Fitting a two-helix minibinder to a fungal BTB domain-containing protein

The site on this BTB domain-containing protein from Armillaria mixes nonpolar side chains with charged and hydrogen-bonding ones, across helices and adjoining loops. A binder has to cover the greasy parts without stranding polar groups away from both water and a partner. All structures and binding outcomes here come from computer prediction, and none is measured in the laboratory.

The target sequence is: MFSLPQDNVGVVDGSDDEHPLVLQGVESADFENILEALVAQQRTATLSQRGWISVLKLTTMWGMHDVRRLAIKELTKLKMPDVDRVVYGKEYAVVDWVISGYWDLANRKNVITTEEVSRLTLPTCRKVWQAQISVSNSQPGGETSSHVLDDMFSSEVDEVYQRGQAFGDEVRSPRPSFIRHVK

The starting binder is: MSYREMLRQMAQELQEFIVLAERFIKEAEEELKNSEPEDREEIKKKIEAFEFKLYQLKKELEKVKEKLKR

Residues numbered above 100 belong to the target, and all others to the 70-residue binder. The binder's first helix lies against Leu122, Arg126, Trp129 and Ile133, while its second runs from Asn137 and Ser136 past Val111 to Thr114 and Glu115. Each variant makes several changes to the running best, initially the starting binder, so no outcome can be pinned on one change.

The first variant changes phenylalanine 17 to arginine, phenylalanine 24 to histidine, lysine 46 to arginine and lysine 53 to serine. The predicted consequence is greatly weakened binding. The model cannot place this binder reliably, so only the old contacts offer clues. Both phenylalanines cover the target's Ile133, and Lys53 hydrogen-bonds to Ser136. An arginine at 17 would also bring positive charge near Arg126.

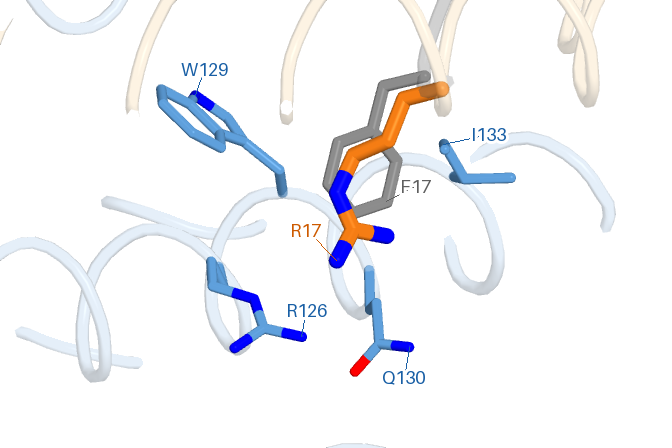
Phenylalanine 17 to arginine beside Arg126, Trp129 and Ile133, with the old side chain gray, the new one orange and target residues blue. Throughout, dashed lines are the polar contacts of just the one model drawn; the description keeps to bonds found in a majority of the models.

Introduced into the binder, leucine 20 to asparagine and glutamine 56 to methionine give a severely compromised predicted affinity. No dependable pose emerges. Leu20 rests on Ile133, which the shorter, polar asparagine may cover poorly, while Gln56 meets the target's loop at Asn110 and Val111.

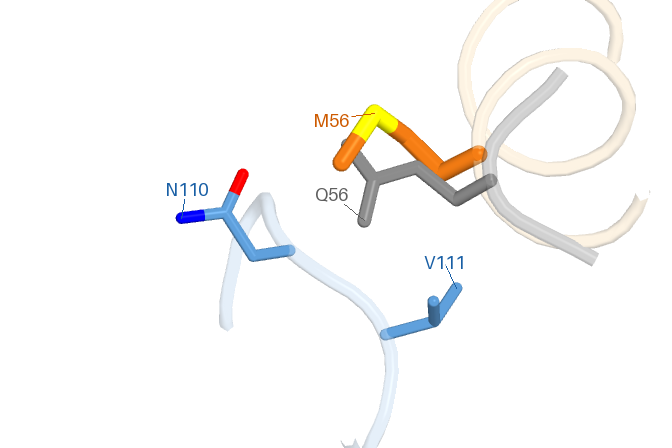
Glutamine 56 to methionine near the target's Asn110 and Val111.

With lysine 46 to valine, lysine 53 to asparagine and lysine 63 to asparagine, the model says the interface is much weaker. Its geometry is uncertain, but shorter side chains probably forfeit the lysines' reach: Lys46 to Asn137, Lys53 to Ser136, and Lys63 to a salt bridge with Glu115.

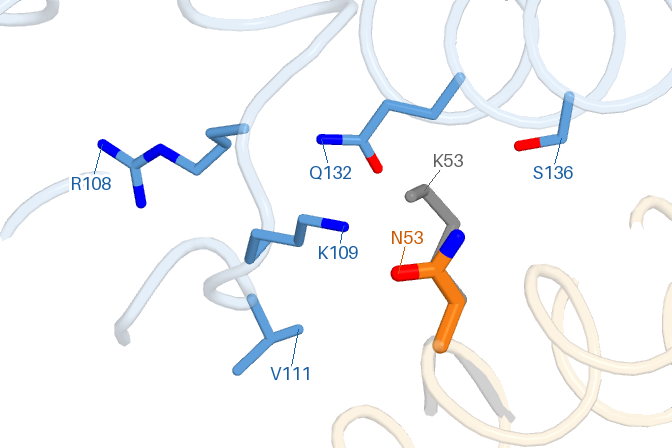
Lysine 53 to asparagine near the target's Val111, Gln132 and Ser136.

For leucine 20 to glutamine, tyrosine 55 to alanine and leucine 57 to phenylalanine, predicted affinity goes up sharply. Leu57 reaches only Val111, whereas Phe57 also meets Trp129 and Ile133, plausibly filling the nonpolar space between the target's loop and helix. Gln20, longer than the asparagine tried earlier, stays on Ile133 and hydrogen-bonds to Gln130. Position 55 has no lasting contact either way. Although a few contacts elsewhere lapse, this becomes the running best.

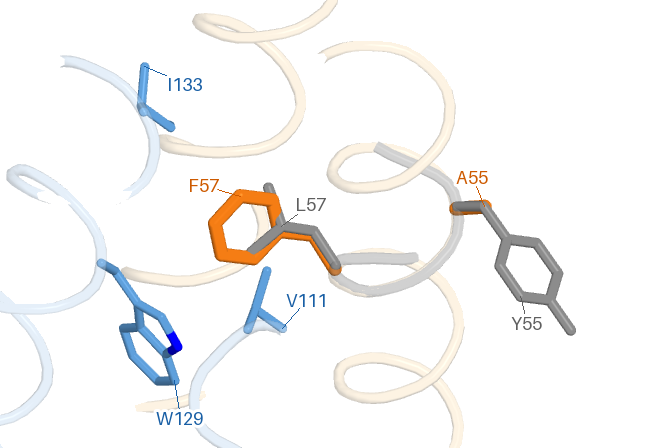
Leucine 57 to phenylalanine and tyrosine 55 to alanine, with the target's Val111, Trp129 and Ile133.

Glutamate 13 to aspartate with alanine 49 to serine is worth a look, because it improves predicted binding. Glu13 simply lies against Arg126, but the shorter Asp13 forms a salt bridge with it. Ala49 only grazes Ser136, whereas the new hydroxyl hydrogen-bonds to it, and Lys53 gains a bond to the backbone of Gln132. Better polar pairing is the likely reason, and both changes are carried forward.

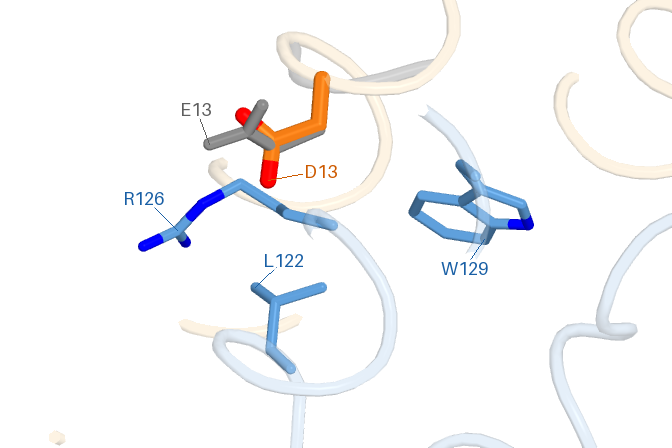
Glutamate 13 to aspartate beside the target's Leu122, Arg126 and Trp129.

Next, methionine 6, leucine 14, lysine 46 and valine 64 all change to isoleucine. The consequence is far weaker predicted binding, with no trustworthy placement. Leu14 touches Trp129, Lys46 touches Asn137 and Val64 touches Thr114, while Met6 is peripheral. Isoleucine branches close to the backbone and may fit these helical positions poorly.

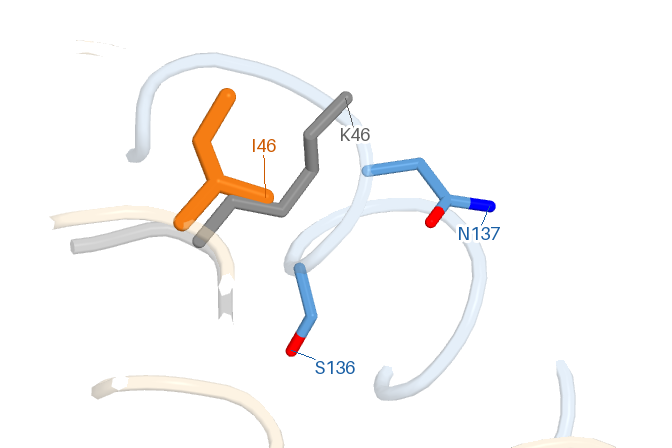
Lysine 46 to isoleucine near the target's Ser136 and Asn137.

Introduced together, phenylalanine 17 to asparagine, glutamate 42 to glutamine, phenylalanine 50 to leucine and glutamine 56 to alanine give an improved predicted affinity. Phe17 spans Arg126, Trp129, Gln130 and Ile133, while Asn17 keeps only Ile133. Leu50 still meets Ser136 and Asn137, Ala56 still meets Val111, and Gln42 stays marginal. Asp13 now reaches Trp129, though Lys53 loses its bond to Gln132. The contacts do not readily explain the gain, but smaller side chains may let the helices settle better. This becomes the running best.

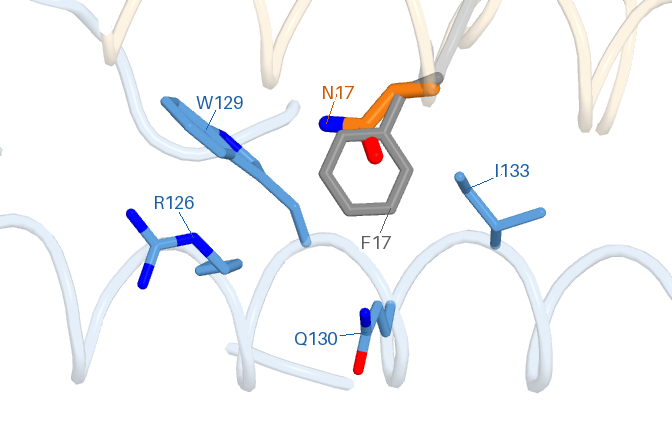
Phenylalanine 17 to asparagine facing the target's Arg126, Trp129, Gln130 and Ile133.

Given leucine 14 to isoleucine, asparagine 17 to tyrosine and lysine 63 to methionine, the model says the interface weakens. Ile14 keeps Trp129, and Tyr17 regains Trp129 and Gln130 and hydrogen-bonds to the backbone of Arg126. However, Met63 cannot form the Glu115 salt bridge, Met10 leaves Leu122 and Asp13 leaves Trp129. These losses apparently outweigh the new contacts.

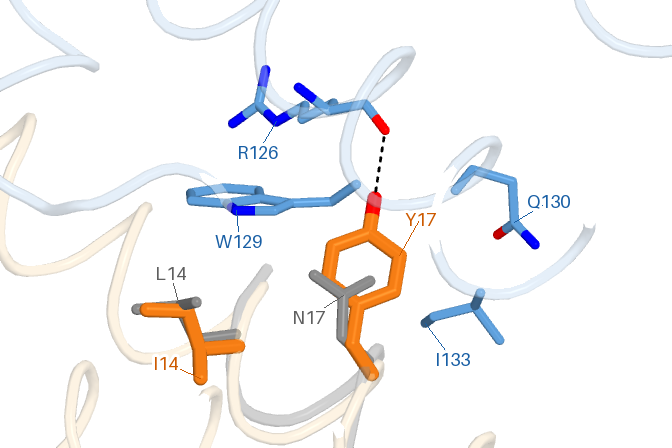
Asparagine 17 to tyrosine and leucine 14 to isoleucine, with the target's Arg126, Trp129 and Ile133.

For lysine 53 to glutamine with glutamate 60 to asparagine, predicted affinity goes down steeply, and the pose is unresolved. Glu60 hydrogen-bonds to both the side chain and backbone of Thr114, which a shorter, neutral amide may not manage. Gln53 also puts the lysine's bond to Ser136 at risk.

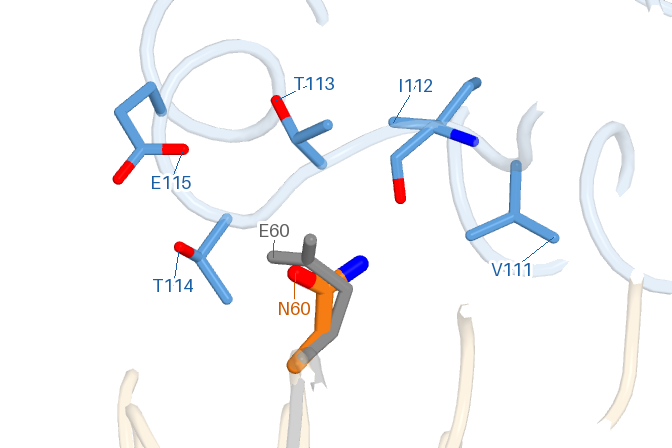
Glutamate 60 to asparagine near the target's Thr113, Thr114 and Glu115, overlaid on the earlier pose.

Methionine 6 to valine, serine 49 to lysine, leucine 50 to phenylalanine and glutamate 60 to lysine merit a look, because they badly impair predicted binding. The model finds no convincing arrangement. Glu60 sits near the like-charged Glu115, so reversing its charge seems attractive, but lysine cannot accept hydrogen bonds from Thr114. The Ser49 hydroxyl that pairs with Ser136 is also removed.

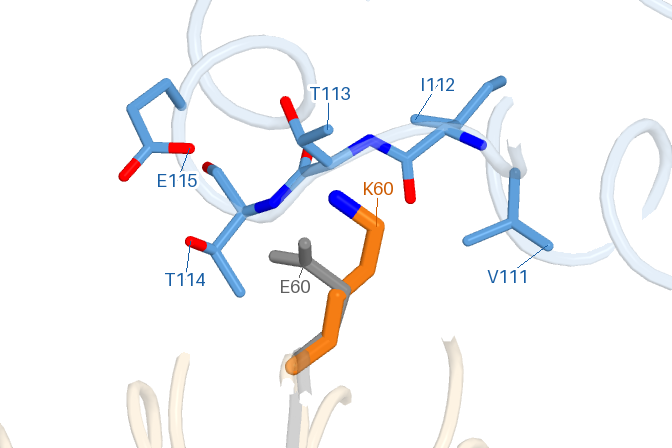
Glutamate 60 to lysine beside the target's Thr114 and Glu115, superimposed on the earlier pose.

The predicted consequence of glutamine 9 to alanine, leucine 14 to phenylalanine and lysine 46 to arginine is roughly preserved binding. Phe14 keeps Trp129, Arg46 keeps Asn137, and position 9 still only brushes the target. These positions appear to tolerate such replacements, but the running best is unchanged.

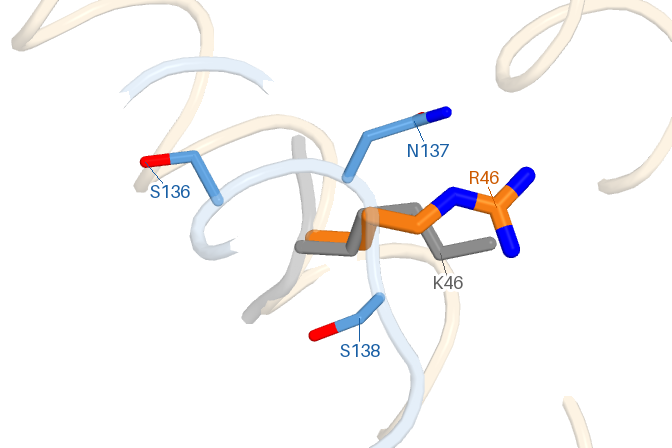
Lysine 46 to arginine near the target's Ser136, Asn137 and Ser138.

Introduced into the binder, phenylalanine 24 to asparagine and glutamate 60 to lysine give a heavily compromised predicted affinity. No pose is reliable. The changes probably loosen both ends of the interface, taking a ring off Ile133 and Asn137 and a carboxylate away from Thr114.

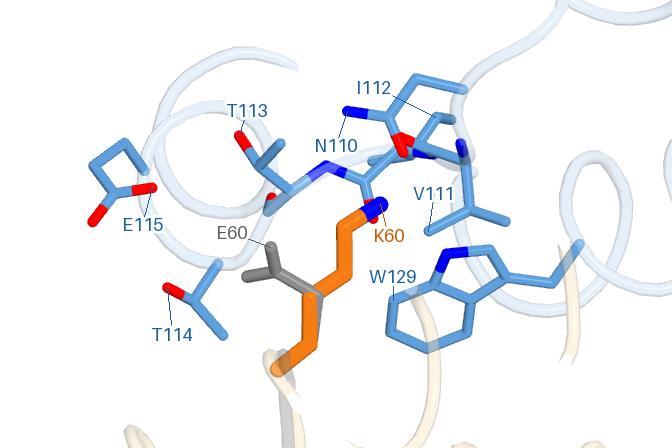
Glutamate 60 to lysine near the target's Val111, Thr114 and Trp129, placed on the earlier pose.

With lysine 46 to threonine and glutamate 60 to histidine, the model says the interface weakens greatly, leaving the binder's position in doubt. Threonine may fall short of Asn137, and histidine's ring is probably a poor substitute for the carboxylate at Thr114.

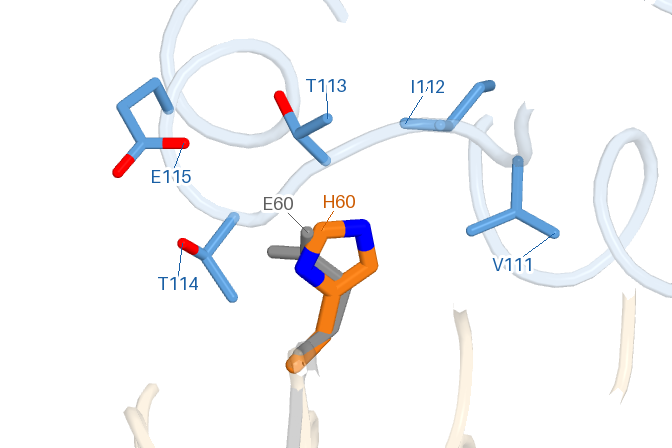
Glutamate 60 to histidine beside the target's Thr113, Thr114 and Glu115, overlaid on the earlier pose.

For phenylalanine 24 to histidine, phenylalanine 57 to tryptophan and glutamate 60 to lysine, predicted affinity falls a long way, without a credible pose. Tryptophan might crowd the space among Val111, Trp129 and Ile133, but the other changes both occur in earlier losing variants and could account for the result.

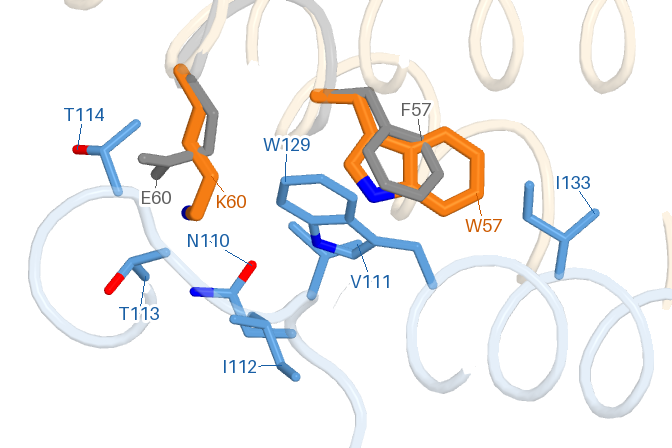
Glutamate 60 to lysine and phenylalanine 57 to tryptophan near the target's Val111, Thr114 and Trp129, set on the earlier pose.

Asparagine 17 to aspartate, glutamine 20 to tryptophan and lysine 63 to glutamate deserve attention, because they strongly impair predicted binding. The docking is uncertain. Asp17 would put a charge against nonpolar Ile133, Trp20 would add bulk there, and Glu63 would likely repel Glu115, the lysine's partner.

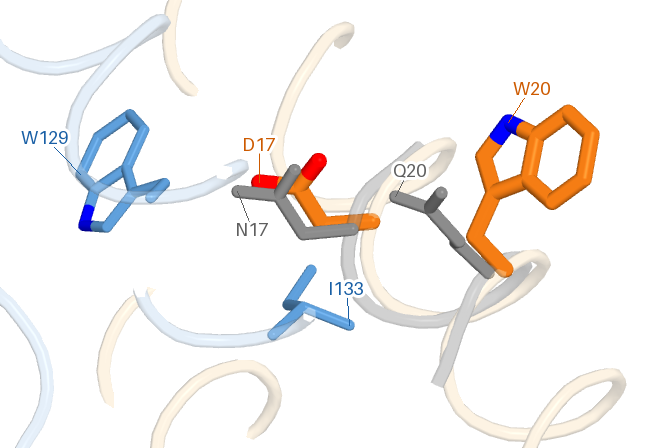
Asparagine 17 to aspartate and glutamine 20 to tryptophan near the target's Trp129 and Ile133, overlaid on the earlier pose.

The consequence of glutamate 60 to leucine with lysine 63 to serine is weakened predicted binding. Leu60 lies against Thr114 and Trp129 but makes no hydrogen bonds, and Ser63 loses the salt bridge and any persistent contact. Nonpolar contact may partly compensate, since the binder keeps a defined pose here, unlike with the other replacements at 60.

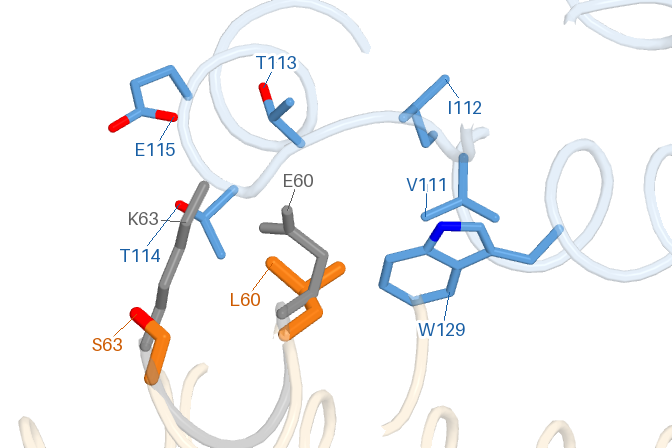
Glutamate 60 to leucine and lysine 63 to serine, with the target's Thr114, Glu115 and Trp129.

Introduced together, asparagine 17 to arginine, lysine 46 to isoleucine, phenylalanine 52 to lysine and lysine 67 to histidine give a much poorer predicted affinity. The model settles on no clear pose. Arg17 would sit near the target's Arg126, and Lys52 would replace a ring lying against Lys109, so charge repulsion is a plausible cause.

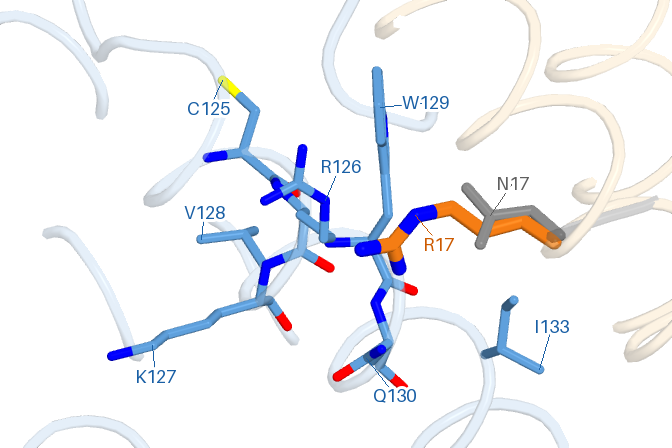
Asparagine 17 to arginine near the target's Arg126, Trp129 and Ile133, superimposed on the earlier pose.

Given phenylalanine 57 to arginine and lysine 63 to tryptophan, the model says the interface is far weaker. Arg57 keeps Trp129 and hydrogen-bonds to Gln132, but abandons Val111 and Ile133. Trp63 lies along Ile112, Thr113 and Thr114 without the Glu115 salt bridge. The new contacts seem a poor exchange for nonpolar filling and a charge pair.

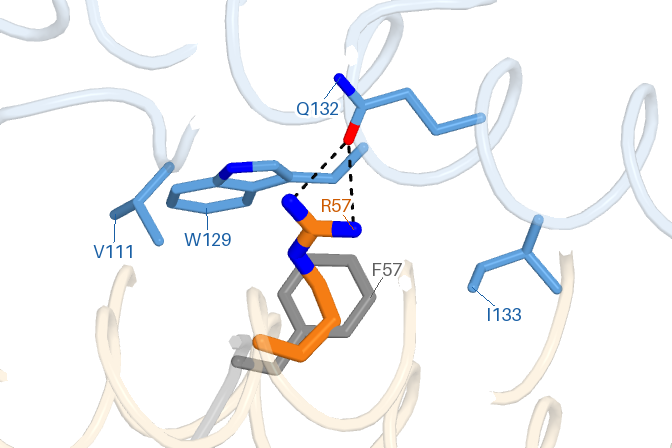
Phenylalanine 57 to arginine among the target's Val111, Trp129, Gln132 and Ile133.

The overall best is the seventh variant, which carries Asp13, Asn17, Gln20, Gln42, Ser49, Leu50, Ala55, Ala56 and Phe57. Its interface is modelled with confidence, and it is predicted to bind far better than the starting binder.

Its sequence is: MSYREMLRQMAQDLQENIVQAERFIKEAEEELKNSEPEDREQIKKKIESLEFKLAAFKKELEKVKEKLKR

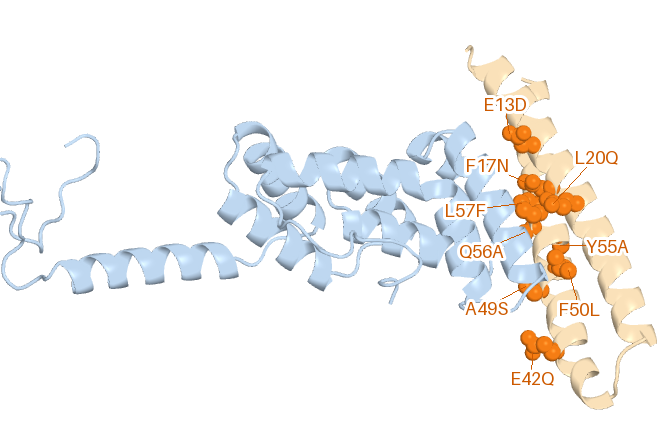
The final complex, with the target pale blue, the binder pale orange and side chains that differ from the start as orange spheres.

The predictions favor a nonpolar center with well-matched polar groups around it. At the center, they favor phenylalanine at binder position 57 against the target's Val111, Trp129 and Ile133, supported by leucine or phenylalanine at 14, Phe24 on Ile133 and Met10 on Val117 and Leu122. Around it, they favor Asp13 pairing with Arg126, Ser49 and Lys53 bonding to Ser136, Glu60 bonding to Thr114, Lys63 pairing with Glu115, and a long basic side chain at 46. Modest, uncharged side chains suit positions 17, 20, 50 and 56. With the caution that changes are only seen in combination, the predictions argue against charge at 17 or 57, polar residues at 24, shortening 46 or 53, and replacing Glu60 or Lys63, even though Glu60 lies beside a like charge.